A protein surface crowded with charged and polar side chains is hard to grip, because each group that a binder buries gives up water and needs a suitable partner in return. The site on this target, a bacterial 4-oxalocrotonate tautomerase-like domain-containing protein, poses that problem: a helix that mixes acids with lysines, next to a loop with exposed backbone.

Target sequence: MPHIHLKIAAGQSEENKQKLADLFTKVITENTENPDEAVSVAIEDIPKEDWKDAVYDKEIKPNIESLYKKPGYSFDE

Starting antibody Fv: VH: QVQLVQSGAEVKKPGASVKVSCKASGYTFTSFFIHWVRQAPGQGLEWMGYINPETGNAKYNEKFKGKATMTSDTSASTAYMELSSLRSDDTAVYYCARRSEDLGALAYWGQGTTVTVSS VL: DIVMTQSPSTLSASVGDRVTITCKASQSIYSNLAWYQQKPGKAPKLLISDATSLQSGVPSRFSGSGSGTEFTLTISSLQPDDFATYFCQQYYHHPYTFGQGTKLEIK

A model of the two together, with the target as the first chain:
Amino acid sequence: MPHIHLKIAAGQSEENKQKLADLFTKVITENTENPDEAVSVAIEDIPKEDWKDAVYDKEIKPNIESLYKKPGYSFDE
Amino acid sequence: QVQLVQSGAEVKKPGASVKVSCKASGYTFTSFFIHWVRQAPGQGLEWMGYINPETGNAKYNEKFKGKATMTSDTSASTAYMELSSLRSDDTAVYYCARRSEDLGALAYWGQGTTVTVSS
Amino acid sequence: DIVMTQSPSTLSASVGDRVTITCKASQSIYSNLAWYQQKPGKAPKLLISDATSLQSGVPSRFSGSGSGTEFTLTISSLQPDDFATYFCQQYYHHPYTFGQGTKLEIK
Repeated sequence: MPHIHLKIAAGQSEENKQKLADLFTKVITENTENPDEAVSVAIEDIPKEDWKDAVYDKEIKPNIESLYKKPGYSFDE
Repeated sequence: QVQLVQSGAEVKKPGASVKVSCKASGYTFTSFFIHWVRQAPGQGLEWMGYINPETGNAKYNEKFKGKATMTSDTSASTAYMELSSLRSDDTAVYYCARRSEDLGALAYWGQGTTVTVSS
Repeated sequence: DIVMTQSPSTLSASVGDRVTITCKASQSIYSNLAWYQQKPGKAPKLLISDATSLQSGVPSRFSGSGSGTEFTLTISSLQPDDFATYFCQQYYHHPYTFGQGTKLEIK
């Protein structure tokens, strides 16, 4: 049963978040054998000032080599 | 050119139902949600909800759950809103609208459908 | 629900005046704010999206400012065509909500 958890910089409208959820669901149902009812989508707003500590340092940087798509940005100096 | 054309005015008795249509043209109908907005006589605007025409899924302002049912027919590029168990305070102009291409504001509006509920 | 409060409710002004309408949100909506103009018997017309972005075809005398909880619509030099009711609207969270409106009247 697929579950998608999107972390995104805060400020997106509810319509845009709902559109993203619908699009993610469609991608899963069209490219796997999972039916619509098996899919769930959560969208978490992260304040921009918290992105480095809450997301980048905890999830992206430690796992950089295992990511299927790497970011084009970095917080490292 | 994006255009939303609504069905004509309706006069109904209390307890009846009404189905308002909103025919879209000038864009890919399934790419944008259709919103419904109510305006009672001499009053402000109230957001009622929206439908995603691609999935058929609707989201409602809690105030209108059980009163309004939003549907769409993709082959006709048309959205519908049905109001059930009509009361005199359902008398209003009902608009359909679509957001702009870039931003979430409602850039395109139907002409409005006046629904009058009277005995 | 996010409450949108407009002030003033009614504004009397003359052609050529600079007018300002204010909209307050009960919580941050970031920049998810629109301004609409409505004339009697007509659908609302979008003037400003994303708090500051002027819609194509809207005269440059209209401008929007603000973010977070306080927003302003300004008409720099009022024209006869501008006498109408103005609404702000947030589209950040459900339910989407409008301000109660500001009626702009000829003095």

Antibody residues carry H: for the heavy chain or L: for the light chain, while target residues have no prefix. Numbering runs sequentially along each chain. Every structure and outcome here is a computed view of the interface, not a laboratory measurement. Each mutant is built on the running best, initially the starting design, and replaces it only if predicted to bind better.

## L:Tyr92Lys

For the L:Tyr92Lys mutant, predicted affinity falls relative to the running best. This CDR-L3 tyrosine rests against the target's Gly11 and Gln12, and its backbone hydrogen-bonds to that of Glu14. The mutant cannot be placed reliably on the target. Lysine could make the same backbone bond, so the lost ring or added charge is the likelier cause.

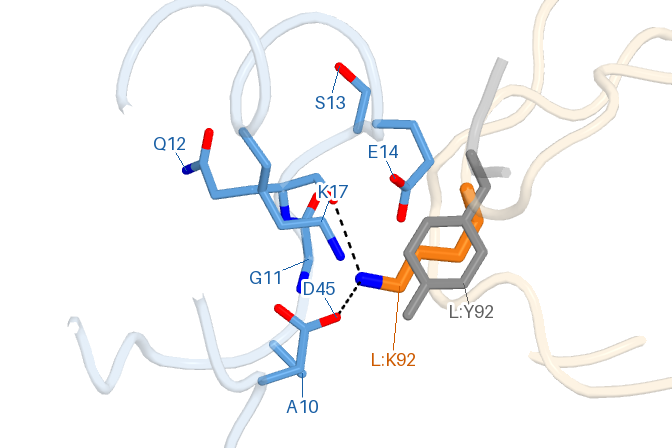
L:Tyr92Lys, with the old side chain in gray, the new one in orange and target residues, including Gly11, Gln12 and Glu14, in blue. Dashes in these pictures mark polar contacts in a single prediction; some don't hold up in repeat predictions, and the text doesn't count them.

## L:His93Arg

Compared with the running best, the binder carrying L:His93Arg shows a loss of predicted affinity. The CDR-L3 histidine lies against Glu14. Arginine might seem a natural partner for that acid, but no dependable binding arrangement emerges, which suggests that opposite charge alone is not enough.

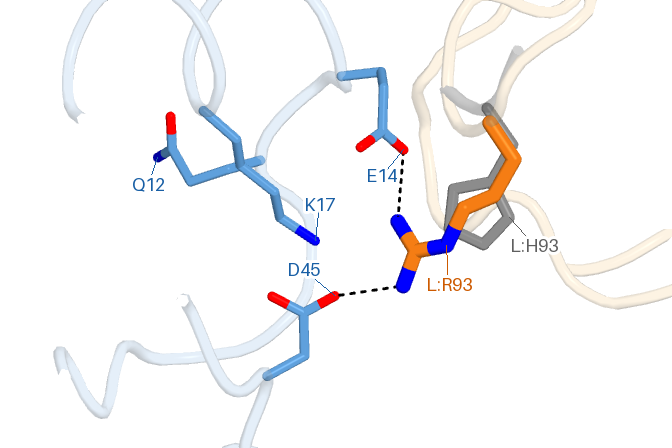
L:His93Arg beside target Gln12, Glu14, Lys17 and Asp45.

## L:Tyr92Gln and L:Tyr96Asn

With L:Tyr92Gln and L:Tyr96Asn, affinity is expected to sink below the running best. L:Tyr92 covers the target loop, while L:Tyr96 touches Glu14 and hydrogen-bonds to the backbone of Glu15. Replacing both rings with small amides leaves the docking uncertain, and neither mutation can be blamed separately.

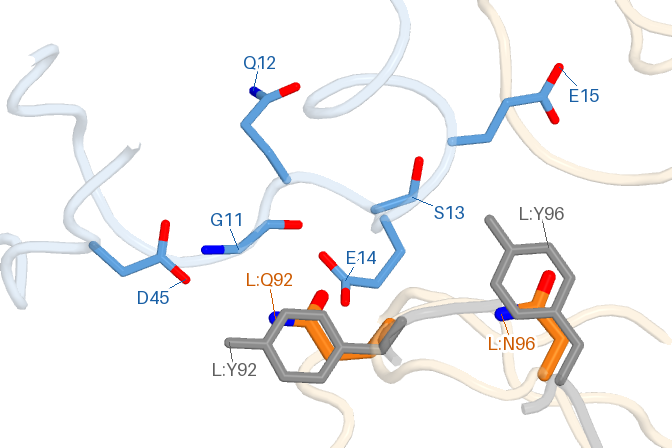
L:Tyr92Gln and L:Tyr96Asn overlaid on the earlier pose, near target Gly11 through Glu15.

## L:Asn32Ser and L:Tyr91His

For the mutant pairing L:Asn32Ser with L:Tyr91His, computed affinity drops below the running best. L:Asn32 in CDR-L1 hydrogen-bonds to the Gly11 backbone, and both original residues contact Ser13. The smaller replacements may fall short of the loop, though no trustworthy pose confirms this.

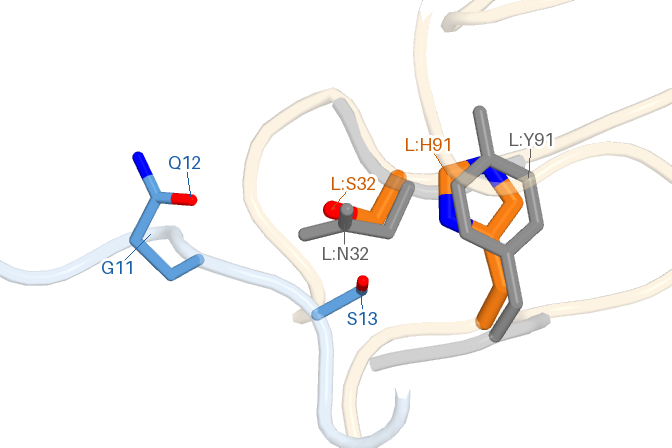
L:Asn32Ser and L:Tyr91His overlaid on the earlier pose, with target Gly11, Gln12 and Ser13.

## H:Glu54Lys

Against the running best, the binder carrying H:Glu54Lys loses predicted affinity. This CDR-H2 glutamate forms a salt bridge with Lys26. The mutant's contacts are unresolved, but reversing the charge plausibly turns attraction into repulsion.

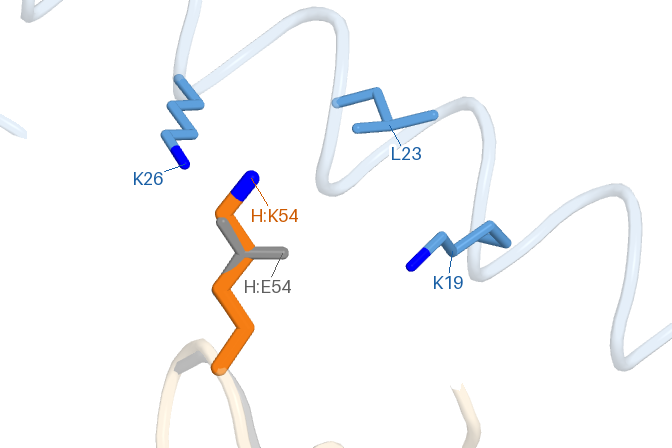
H:Glu54Lys superposed on the earlier pose, with target Lys19, Leu23 and Lys26.

## H:Phe33Leu

The H:Phe33Leu mutant's modelled affinity sinks below the running best. The CDR-H1 ring lies across Glu15, Gln18 and Lys19, whose carbon stems offer nonpolar surface despite their polar tips. Leucine yields no settled complex, perhaps because it lacks a broad, flat face.

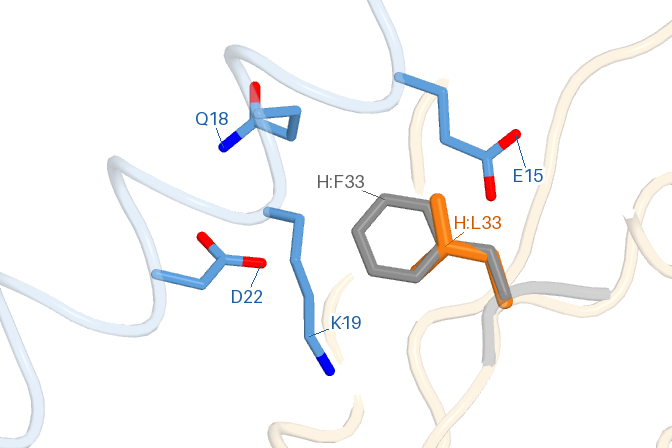
H:Phe33Leu overlaid on the earlier pose, with target Glu15, Gln18, Lys19 and Asp22.

## H:Tyr50His

For H:Tyr50His, predicted affinity falls relative to the running best. This CDR-H2 tyrosine leans on Glu15 and Gln18. Histidine is shorter and more polar and may cover them less well, although its placement is uncertain.

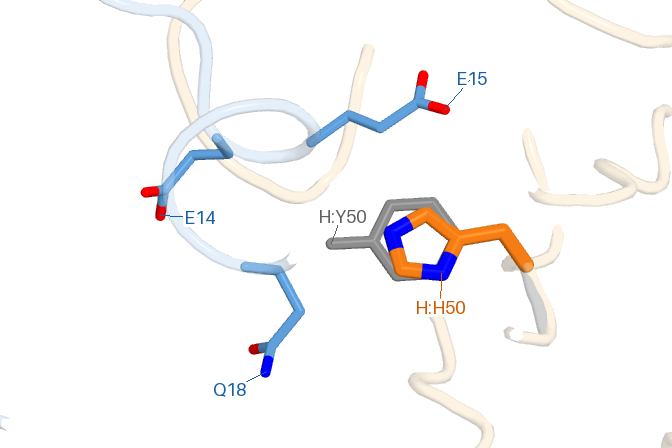
H:Tyr50His superposed on the earlier pose, with target Glu14, Glu15 and Gln18.

## L:Tyr96Gln

Compared with the running best, the binder carrying L:Tyr96Gln shows a large gain in predicted affinity. Tyrosine contacts Glu14 and bonds to the Glu15 backbone, whereas glutamine only grazes Glu15. Elsewhere, H:Arg99 gains a hydrogen bond to Asn16 and L:His94 gains a backbone hydrogen bond with Glu14, while L:Asn32 and L:His93 lose their packing against Ser13 and Glu14, respectively.

One reading is that a slimmer, flexible side chain lets its neighbors settle better around the helix. A residue can make reasonable contacts and still be a poor fit. This mutant becomes the running best.

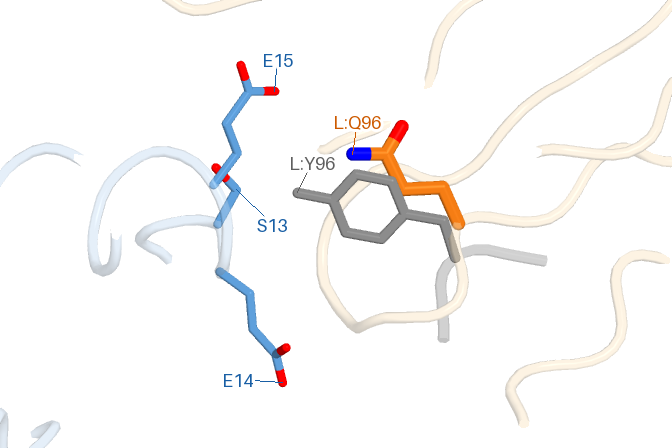
L:Tyr96Gln beside target Ser13, Glu14 and Glu15.

## H:Phe33Tyr

The H:Phe33Tyr mutant's affinity is expected to sink far below the running best. Phenylalanine still spans Glu15, Gln18 and Lys19, and merely adding a hydroxyl leaves no reliable pose. That group may lack room or a bonding partner. Together with the leucine result, this points to a need for a plain aromatic ring.

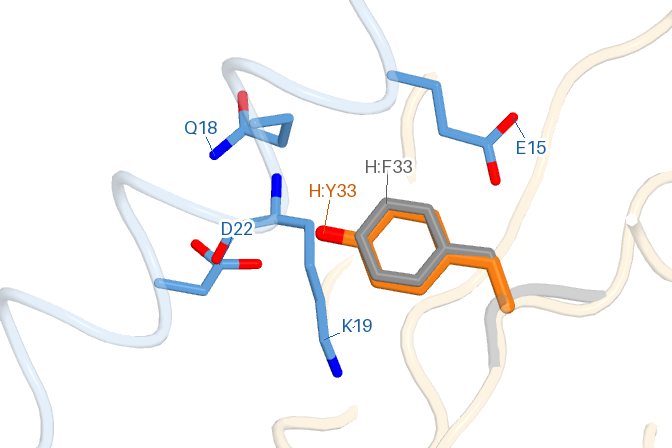
H:Phe33Tyr overlaid on the earlier pose, with target Glu15, Gln18, Lys19 and Asp22.

## L:His94Thr

For L:His94Thr, predicted affinity stays about level with the running best. Histidine both touches and hydrogen-bonds to Glu14, and threonine keeps only the packing. However, Glu14 picks up a hydrogen bond from H:Tyr50 and a salt bridge from H:Lys59, while other contacts lapse, including the bond from H:Arg99 to Asn16. The exchanges appear to cancel, and L:His94 stays.

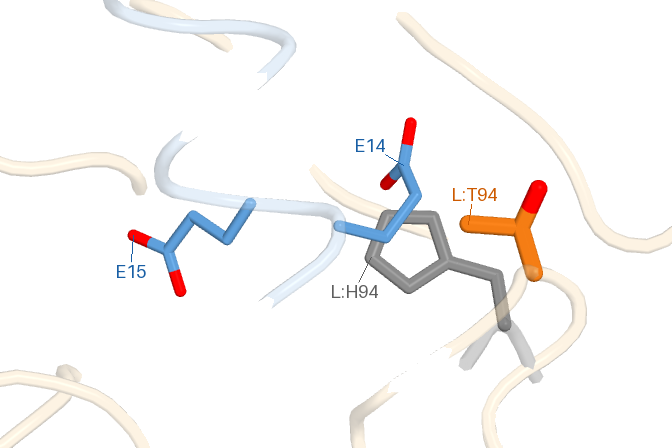
L:His94Thr beside target Glu14 and Glu15.

## H:Tyr50Arg and H:Arg99His

The binder carrying H:Tyr50Arg and H:Arg99His shows a large loss of computed affinity against the running best. Both original residues press on Glu15, and H:Arg99 in CDR-H3 forms a salt bridge with it. No convincing complex emerges. A short, mostly neutral histidine would hardly sustain that bridge, but either mutation could be responsible.

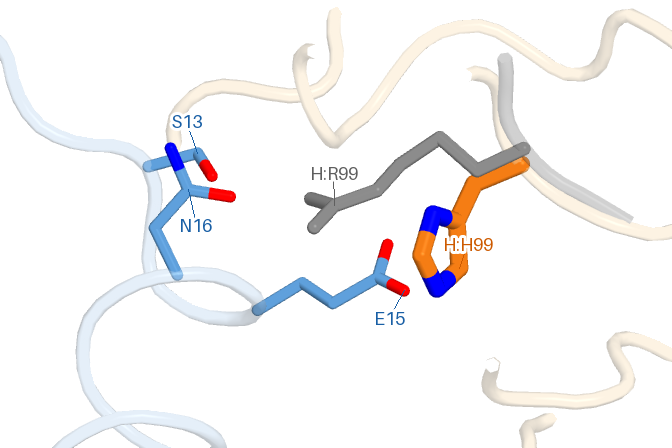
H:Arg99His superposed on the earlier pose, with target Ser13, Glu15 and Asn16.

## H:Phe33Gln, H:Arg99Tyr, L:Tyr30Trp and L:Asn32His

With H:Phe33Gln, H:Arg99Tyr, L:Tyr30Trp and L:Asn32His, modelled affinity sinks far below the running best. The heavy-chain mutations remove a ring and a positive charge beside Glu15. The light-chain mutations alter the residues that cover Ala10 and Gly11 and bond to the loop backbone. With helix and loop partners both changed and the docking unresolved, the causes cannot be separated.

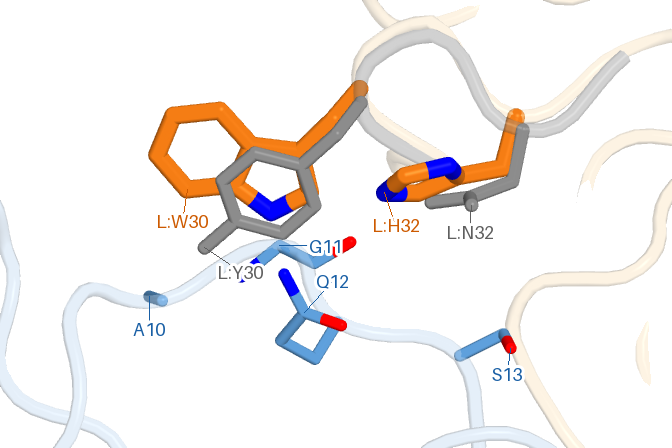
L:Tyr30Trp and L:Asn32His overlaid on the earlier pose, with target Ala10 through Ser13.

## H:Tyr50Asn and H:Leu103Ile

For H:Tyr50Asn with H:Leu103Ile, predicted affinity falls steeply relative to the running best. H:Tyr50 contacts Glu15, whereas H:Leu103 in CDR-H3 only brushes Asn16. The new contacts are uncertain. Losing the tyrosine is the likelier cause, since histidine there also fares poorly.

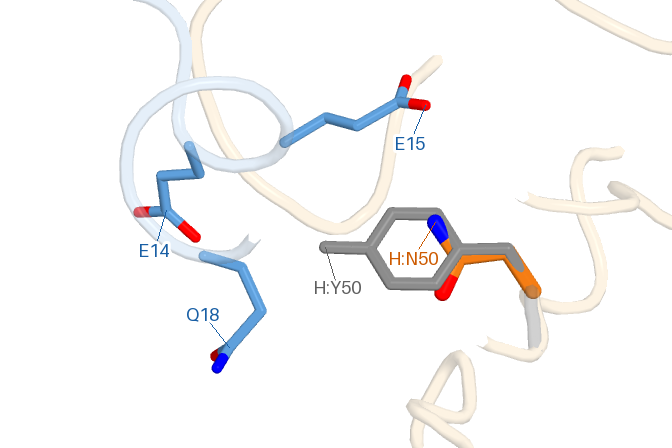
H:Tyr50Asn superposed on the earlier pose, with target Glu14, Glu15 and Gln18.

## H:Leu103Ser and L:Tyr92Phe

Compared with the running best, the binder carrying H:Leu103Ser and L:Tyr92Phe gains predicted affinity. The serine makes no lasting target contact. The phenylalanine stays against Gly11, trades Gln12 for Asp45, and has a backbone hydrogen bond with Lys17 in place of Glu14. H:Tyr50 now engages Glu14 and Gln18, while H:Ser31, H:Glu54 and H:Thr55 lose some contact farther along the helix.

The antibody seems to shift its seating, though neither mutation can claim the gain alone. Both are carried forward.

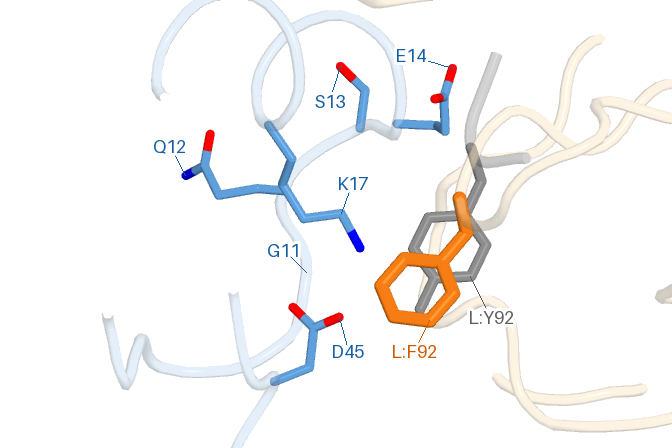
L:Tyr92Phe among target residues including Gly11, Glu14, Lys17 and Asp45.

## L:His93Leu

The L:His93Leu mutant's affinity is expected to sink far below the running best. Histidine hardly reaches Glu14, while leucine sits against it. L:Phe92 and H:Ser31 take up contacts seen earlier at those positions, but H:Tyr50 loses its hold on Glu14 and Gln18. Nonpolar contact with an acid may be poor compensation for the tyrosine's hydrogen bond.

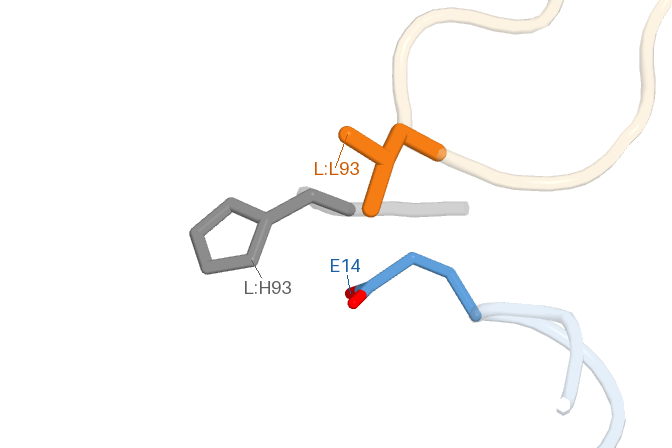
L:His93Leu beside target Glu14.

## H:Ser31Asp, H:Lys59Ser, L:Ile29Val and L:Ser31Lys

For the mutant combining H:Ser31Asp, H:Lys59Ser, L:Ile29Val and L:Ser31Lys, predicted affinity rises above the running best. H:Lys59 has a salt bridge with Glu14 and a hydrogen bond to Gln18, yet its replacement only skims Gln18. H:Asp31 remains at the fringe of Lys19, and neither CDR-L1 position has a persistent target contact before or after. The contacts do not explain the gain, and the mutations are kept as a group.

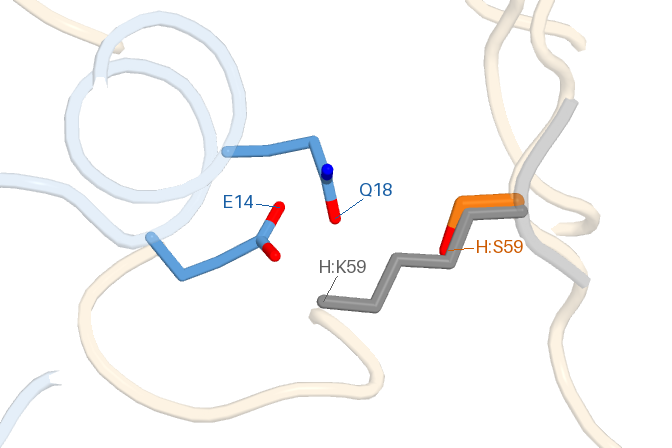
H:Lys59Ser beside target Glu14 and Gln18.

## H:Tyr50Arg

Against the running best, the binder carrying H:Tyr50Arg shows a large loss of predicted affinity. The tyrosine now hydrogen-bonds to Glu14 and lies along Glu14, Glu15 and Gln18. Arginine gives no dependable pose despite the nearby acids, suggesting that the ring's shape and hydroxyl matter more than positive charge.

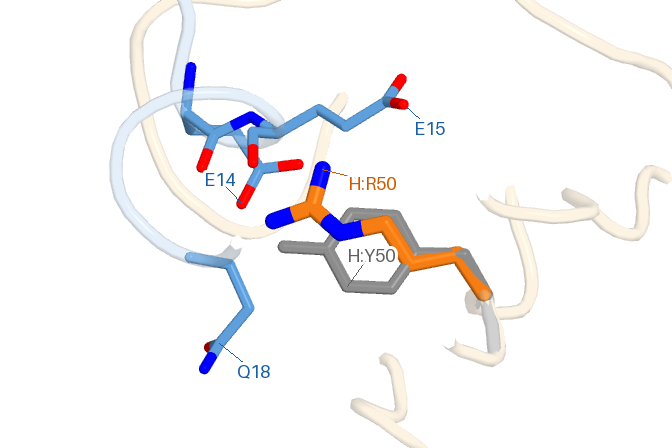
H:Tyr50Arg overlaid on the earlier pose, with target Glu14, Glu15 and Gln18.

## What the predictions favor

The best design overall carries H:Ser31Asp, H:Lys59Ser, H:Leu103Ser, L:Ile29Val, L:Ser31Lys, L:Tyr92Phe and L:Tyr96Gln. It is predicted to bind far better than the start, and its interface is modelled with confidence.

Final sequence: VH: QVQLVQSGAEVKKPGASVKVSCKASGYTFTDFFIHWVRQAPGQGLEWMGYINPETGNASYNEKFKGKATMTSDTSASTAYMELSSLRSDDTAVYYCARRSEDSGALAYWGQGTTVTVSS VL: DIVMTQSPSTLSASVGDRVTITCKASQSVYKNLAWYQQKPGKAPKLLISDATSLQSGVPSRFSGSGSGTEFTLTISSLQPDDFATYFCQQYFHHPQTFGQGTKLEIK

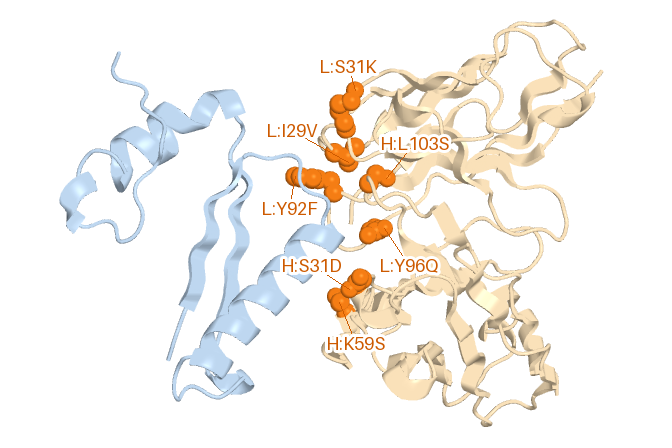
The final complex, with the target in pale blue, the binder in pale orange and side chains that differ from the start as orange spheres.

Along the target helix, the predictions favor flat rings over the side-chain stems, specifically H:Phe33 and H:Tyr50. Polar partners meet the charged tips: H:His35 and H:Arg99 at Glu15, H:Asn52 at Asp22, and the acidic H:Glu54 at Lys19 and Lys26. Of these polar partners, only H:Glu54 is tested alone.

At the target loop, the favored design keeps L:Tyr30, L:Asn32 and L:Tyr91 against Ala10, Gly11 and Ser13, with the aromatic L:Phe92 reaching from Gly11 to Asp45. Beside Glu14, the predictions prefer moderately sized polar residues. L:Gln96, which hydrogen-bonds to it in the final model, brings the clearest single improvement. L:His93 is worth keeping, while L:His94 tolerates threonine.

The predictions argue against altering the helix-facing rings, even conservatively, reversing the charge of H:Glu54, or replacing L:His93 with leucine. They also discourage adding positive charge simply because a target acid is near, as the substitutions at H:Tyr50, L:Tyr92 and L:His93 illustrate.